The target is the DNA end protector protein (T4 gp02-like): MDSLKLVKNLIKTKSVEKGQILKPGNLVIFKYNPKDTSVKYDRTPLCLVLRKSKSYTLGINFHWCPIPMRKMLLNAIFRLNKKNIKENKPLDIDWYRIKPMLKKFGFFPIIRLYINSRIYRRAVKIPNENMKQIIETKTETFIGVSAEALYKKALRDSKVSSKSKK

The starting binder is a nanobody, numbered sequentially along its chain: EVQLVESGGGLVQPGGSLRLSCAASGRTISTLSMGWFRQAPGQEREFVALIYSSGGYTDYSDSAKGRFTISRDNAKNTVYLQMNSLKPEDTGVYFCAAFYGGGGFALYWGQGTQVTVSS

In silico complex, binder last:
């Protein structure tokens, strides 16, 4: 089954209230309403949730994340969660323990903060057994732009001159 | 790396006003979305206000709508939060945040400035 068809089927059959599934360690598809219309790529994030707060959610939108980086990240999380995976339980992420690895391997430019009131009520958790297929799918299949292009843009945006110093 | 320094916090009576400033260095902020967040003791950091990189779009938490105004001065590389009609529940440490990549948010935070609203 191709990944786009799988995602559409999951949305139809497994869509639930966002509060139930926006938990650290879940890979989630949700609708997002950004006010800045130039951010078309962030309207249907495929987001690995890193931390959930009352008013916002931190995550990595895999549409900005090249496939080798997705694999590295999920492999590390899966190794820490072997029991939870066997029992089909939510993956567990301790934000403060994973943060140094995220910085070291270049994830900081693509960590996204989503305002919870801008996330539509319904969302879909990708089942653990489907994660491999989904994370190996090129971003172009979902949004028509490569993750490599968006990651390079995020890197450029993070490496700005110091002209504002004086 | 973006560096953010908040200022303008202090002690104020209920109903009063404060203007917070966030001076950015290491990057011009004209292409960044910028936000204010706050944290009361024993509470999680919560969203207060956001100004998008386009400069025409802002967003506010329900508790901030109508009382707080976020703005930016790109020439001074600074973001502001004008807080009016302050209430004791507005007490907390206020953090500025900068976001990369025109599609969303990145994780960079200032060190915070204390706001205390008390009689």
């Amino acid at each position: 089954m191709d990944s786009l068809k799988l995602v559409k089927n999951l949305i139809k059959t497994k869509s639930v209230e966002k509060g139930q599934i926006l938990k650290p360690g879940n890979l989630v598809i949700f609708k997002y309403n950004p006010k800045d219309t130039s951010v078309k790529y962030d309207r249907t994030p495929l987001c690995l949730v890193l931390r959930k707060s009352k008013s916002y959610t931190l995550g990595i939108n895999f549409h900005w994340c090249p496939i080798p980086m997705r694999k590295m990240l999920l492999n590390a999380i899966f190794r820490l969660n072997k029991k939870n995976i066997k029992e089909n339980k939510p993956l567990d992420i301790d934000w403060y323990r994973i943060k140094p690895m995220l910085k070291k391997f270049g994830f900081f430019p693509i960590i996204r903060l989503y305002i919870n009131s801008r996330i539509y009520r319904r969302a879909v958790k990708i089942p653990n057994e489907n994660m491999k297929q989904i994370i190996e799918t090129k971003t172009e299949t979902f949004i028509g732009v490569s993750a490599e292009a968006l990651y390079k843009k995020a890197l450029r945006d993070s490496k700005v001159s110091s002209k504002s110093k004086k | 790396e973006v560096q953010l320094v908040e200022s303008g916090g202090g002690l104020v009576q209920p109903g009063g006003s404060l203007r917070l400033s966030c001076a950015a260095s290491g990057r011009t902020i004209s292409t960044l979305s910028m936000g204010w967040f706050r944290q009361a003791p024993g509470q999680e950091r919560e969203f207060v206000a956001l100004i998008y990189s386009s400069g025409g779009y802002t967003d506010y938490s329900d508790s901030a709508k109508g009382r707080f105004t976020i703005s930016r001065d790109n020439a001074k590389n600074t973001v502001y939060l004008q807080m009016n009609s302050l209430k004791p529940e507005d007490t907390g440490v206020y953090f500025c945040a900068a976001f990369y990549g025109g599609g969303g948010f990145a994780l960079y935070w200032g060190q915070g400035t204390q706001v205390t609203v008390s009689s």

All structures and binding outcomes here are computed predictions, not measurements.

The first variant is L32Y/F105E. Binder L32, in CDR1, has no consistent target contact, while F105, in CDR3, rests against target L113 and I115. The variant scores below the starting design, which remains the template for further changes. It cannot be placed reliably on the target. A charge beside hydrophobic side chains is a plausible cause, although L32Y may contribute.

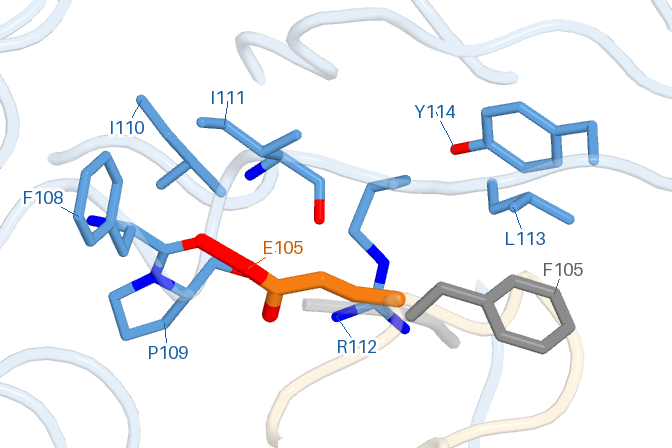
F105E near target F108, I111 and L113, with the old side chain gray, the new one orange and target residues blue. Each close-up shows one of several predicted models, with close polar atoms joined by dashes; the text counts only contacts that most of the models share.

Y100R/G103F changes two CDR3 residues whose backbones hydrogen-bond to target R112; Y100 also lies against target D157 and S158. The pair is expected to hurt. No dependable binding mode emerges, perhaps because the loop has little room for phenylalanine in place of glycine.

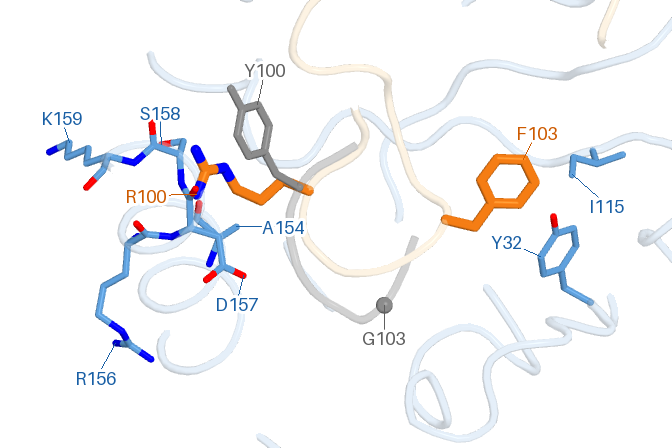
Y100R/G103F, superimposed on the template's pose, near target A154, D157 and S158.

In G26R/Y57P, the CDR1 glycine being replaced grazes target V160, S161 and S162, and the CDR2 tyrosine leans on target K35. The variant scores about level with the template, which is retained. R26 finds no lasting partner, and P57 meets target D36. The binder shifts, gaining a hydrogen bond from its G102 backbone to target R112 but losing the R27 and Y100 contacts with target D157. These effects may cancel.

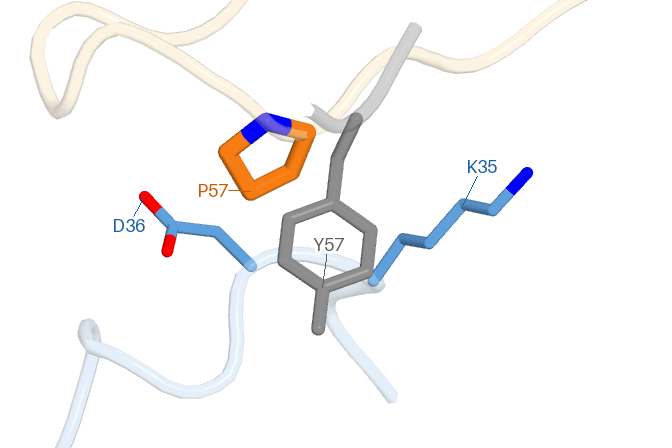
Y57P beside target K35 and D36.

F105S removes the CDR3 ring that contacts target L113 and I115. The modelled interaction gets weaker. S105 only brushes target L58, and the repositioned binder loses its R27 and Y100 contacts with target D157. A small polar side chain probably cannot replace the hydrophobic surface of phenylalanine.

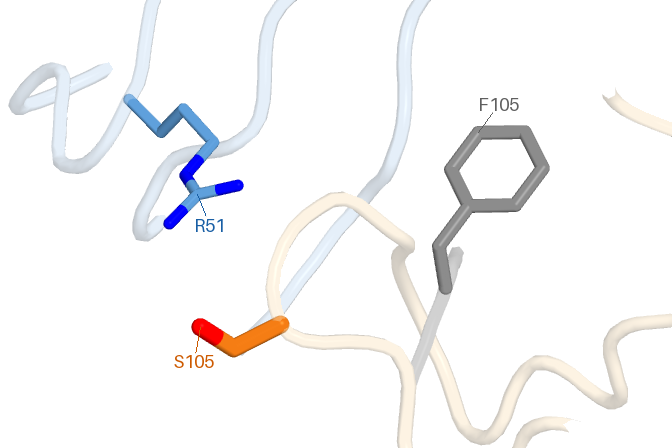
F105S near target R51, with the template superimposed on the variant's pose.

F99Y/L107W enlarges two CDR3 residues that touch target L113 and W95, respectively. It scores below the template, and its placement is uncertain. These hydrophobic contacts may poorly accommodate an added hydroxyl or a bulky indole, but the two changes are not separated.

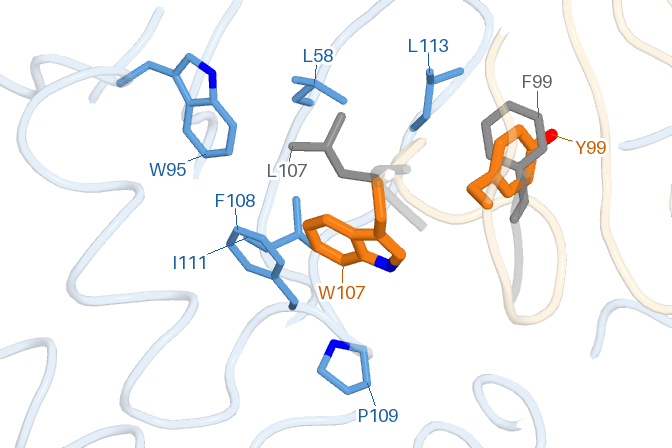
F99Y/L107W among target L58, W95, F108 and L113.

Y100N shortens the CDR3 residue that sits against target D157 and S158 and bonds through its backbone to target R112. This change is expected to hurt. N100 keeps only the D157 contact, suggesting that a larger side chain is needed to span this site.

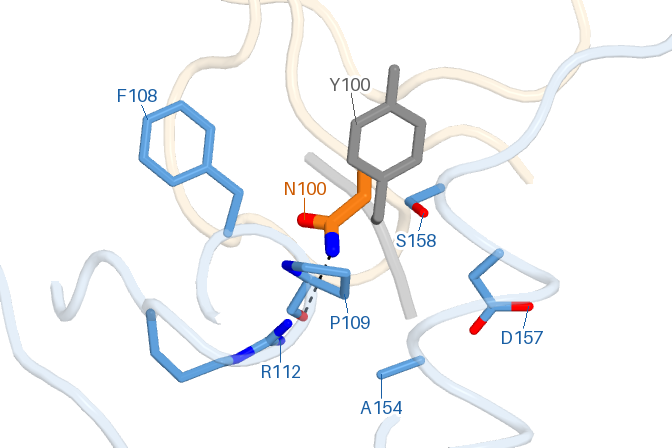
Y100N with target R112, D157 and S158.

Y100R/G103P again alters both CDR3 residues that bond to target R112, including the tyrosine against target D157 and S158. The variant scores above the template and replaces it. In a shifted pose, R100 lies along target D157 and hydrogen-bonds to its backbone, a bond that binder R27 gives up. P103 preserves the backbone bond to target R112. Arginine offers reach and hydrogen-bond donors, while the contrast with Y100R/G103F suggests that proline suits the loop better than phenylalanine, possibly by restraining its shape.

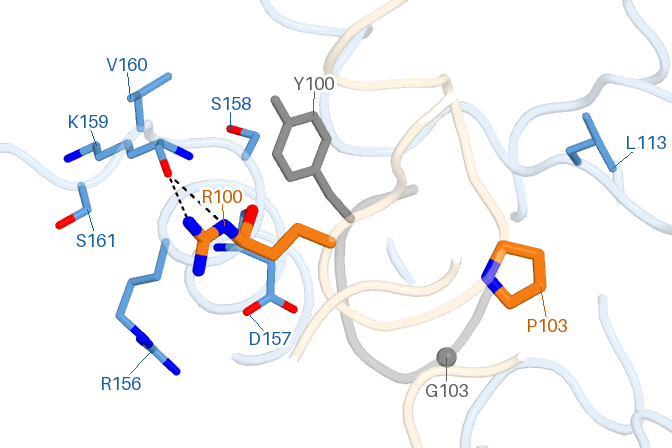
Y100R/G103P with target L113, D157, S158 and V160.

S53K/R100W replaces a CDR2 serine that now only skims target D36, along with the arginine bonded to target D157. The modelled interaction is essentially unchanged, and neither change is kept. The binder moves, leaving its K53 without a regular partner and W100 against target W64, P109, A154 and D157. Broader packing may compensate for the lost hydrogen bond.

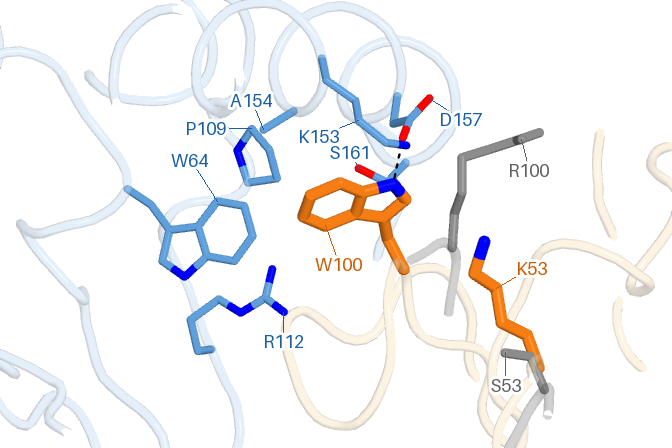
S53K/R100W, with target W64, P109, A154 and D157 in view.

F105D puts an acid at a CDR3 position that, in the current template, forms a main-chain hydrogen bond with the backbone of target I111. The variant scores far below the template and has no well-defined placement. As with glutamate, the cost of stripping water from a carboxylate near hydrophobic residues is a likely reason.

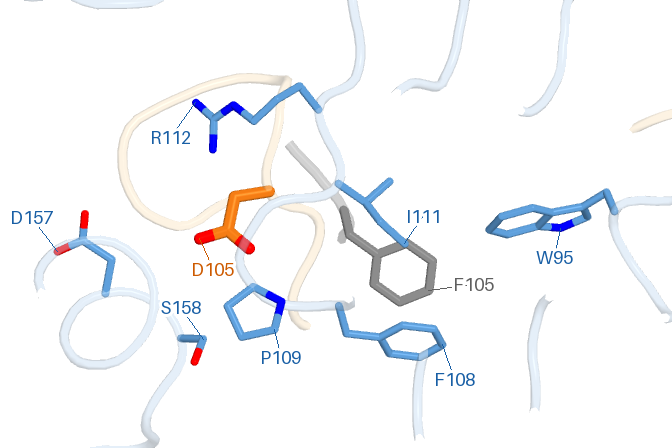
F105D, superimposed on the template's pose, near target W95, F108 and I111.

L50F/Y57N alters CDR2, where L50 lightly touches target I115 and Y57 rests on target K35. The modelled interaction gets weaker. The pose changes, F50 makes no persistent contact, and N57 only grazes target K35 and D36. Either lost tyrosine packing or added bulk at position 50 could be responsible.

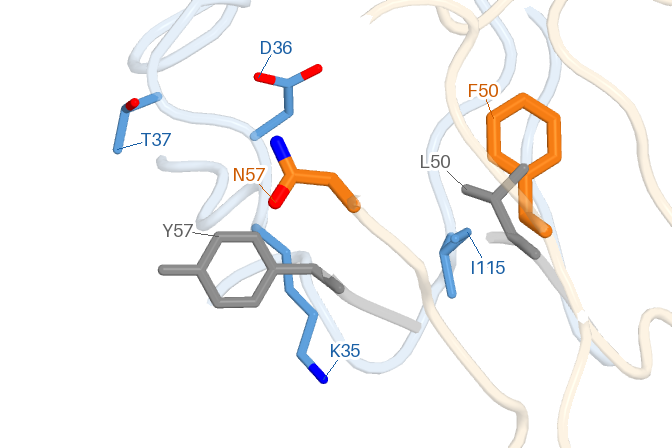
L50F/Y57N with target K35, D36 and I115.

G104F adds a ring to a CDR3 glycine in marginal contact with target I111, R112 and L113. It is expected to hurt. F104 nevertheless settles against target R112, and binder Y57 gains contact with target D36, so the contacts do not explain the result. The loop may need the backbone freedom of glycine.

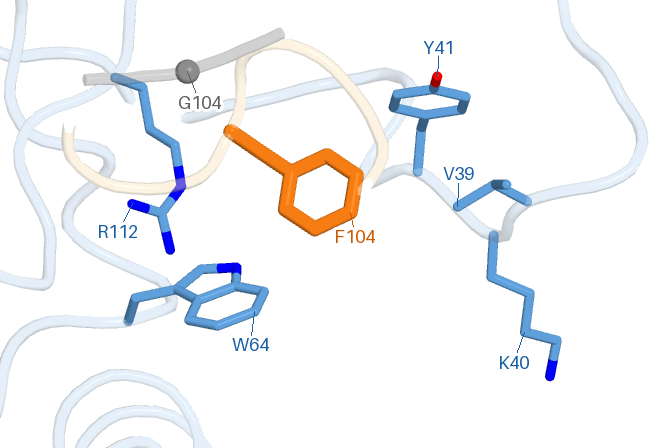
G104F near target V39, W64 and R112, with the template superimposed on the variant's pose.

L50Y/P103W places aromatics at CDR2 L50, which skims target I115, and CDR3 P103, whose backbone bonds to target R112. The modelled interaction gets much weaker, and no reliable arrangement is found. Crowding would fit the earlier variants containing L50F or G103F, although none isolates the aromatic change.

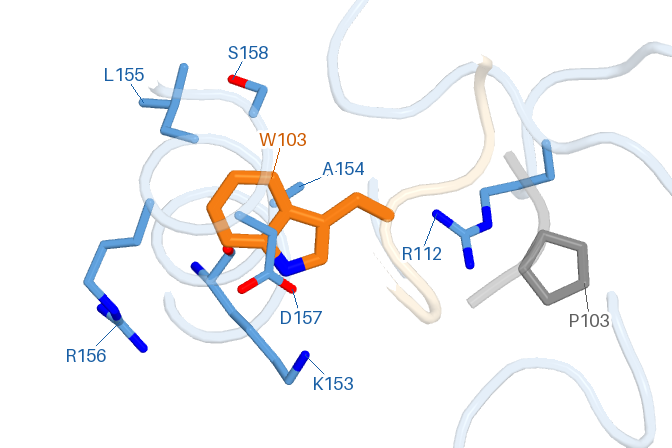
P103W, superimposed on the template's pose, near target R112, A154 and D157.

F105I exchanges a ring for a branched aliphatic side chain at the CDR3 position that bonds to the backbone of target I111. It scores far above the template and is carried forward. I105 nestles against target W95, F108 and I111. Unlike serine or the acids, isoleucine keeps the position hydrophobic, and it appears to fit this patch better than the larger, flat phenylalanine.

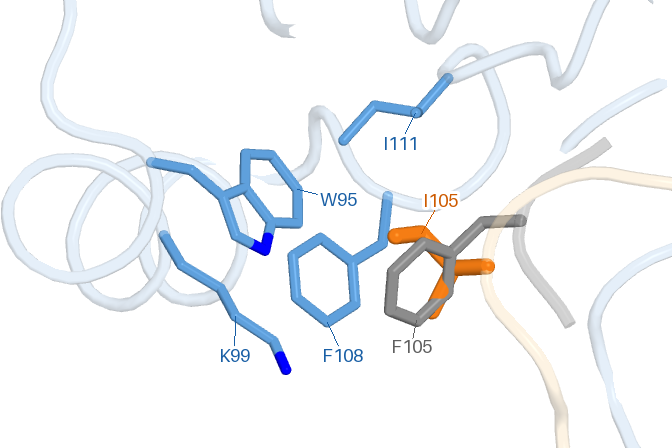
F105I with target W95, F108 and I111.

Y57N/G102R changes a CDR2 tyrosine that now lacks a stable contact and a CDR3 glycine that brushes target V39 and R112. The pair is expected to help, and the variant becomes the template. R102 forms a salt bridge with target D42 and extends along target V39, W64 and R112, apparently tolerating the nearby positive charge of R112. N57 contacts target K35 and hydrogen-bonds to its backbone, and binder Y52 also gains contact with that lysine. Both changes may contribute; Y57N fares differently alongside L50F, so its value may depend on context.

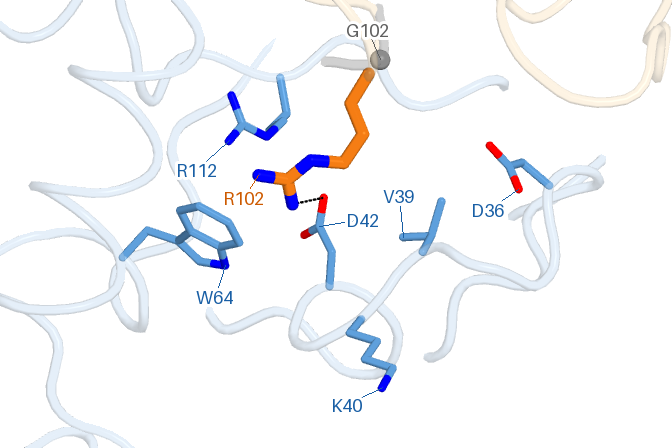
G102R among target V39, D42, W64 and R112.

Y52L/T58I alters two CDR2 residues: Y52 lies against target K35 and D36, and the T58 backbone hydrogen-bonds to K35. The variant scores far below the template. L52 retains only the D36 contact, I58 scarcely reaches K35, and binder N57 loses its bond to the K35 backbone. Disruption of this network probably explains the drop, though neither change can be singled out.

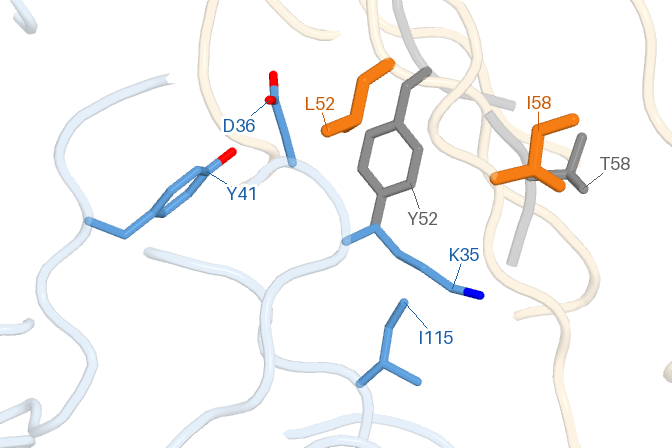
Y52L/T58I with target K35, D36, Y41 and I115.

The best design carries Y57N/Y100R/G102R/G103P/F105I, scores far above the starting nanobody and has a confidently predicted interface. Its sequence is: EVQLVESGGGLVQPGGSLRLSCAASGRTISTLSMGWFRQAPGQEREFVALIYSSGGNTDYSDSAKGRFTISRDNAKNTVYLQMNSLKPEDTGVYFCAAFRGRPGIALYWGQGTQVTVSS

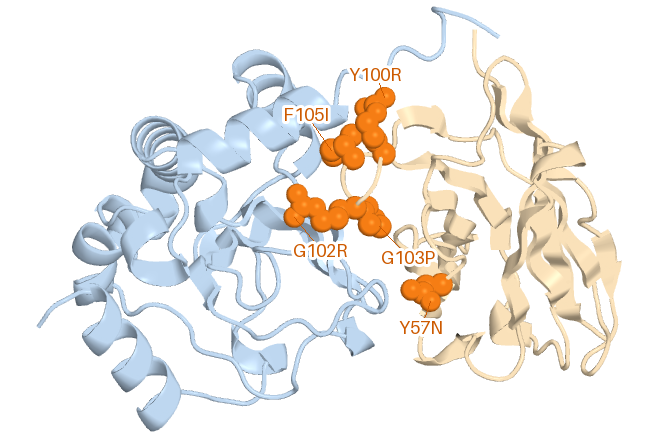
The final complex, with the target pale blue, the binder pale orange and side chains that differ from the start as orange spheres.

The predictions favor a CDR3 with a branched hydrophobic residue at position 105, facing target W95, F108 and I111; isoleucine here is the one improvement traced to a single change. They also favor a large side chain at binder position 100, such as arginine reaching target D157, and arginine at 102, paired with target D42. Proline at 103, whose backbone bonds to that of target L113 in the final model, and glycine at 104 complete the preferred loop.

In CDR2, the favored arrangement gathers aromatic Y52 and polar S54, N57 and T58 around target K35 and D36, with acidic D59 paired to target R118. The framework also participates, although it is not varied: binder F37 and F47 cover target Y56, L113 and I115, binder E44 pairs with target R51, and binder E46 hydrogen-bonds to target S53, K54 and S55.

The predictions disfavor acidic or small polar residues at binder position 105, asparagine at 100 and phenylalanine at 104. On evidence from paired changes only, they also argue against aromatics at 50 or 103, enlarging F99 and L107 together, and replacing Y52 and T58 with aliphatic residues.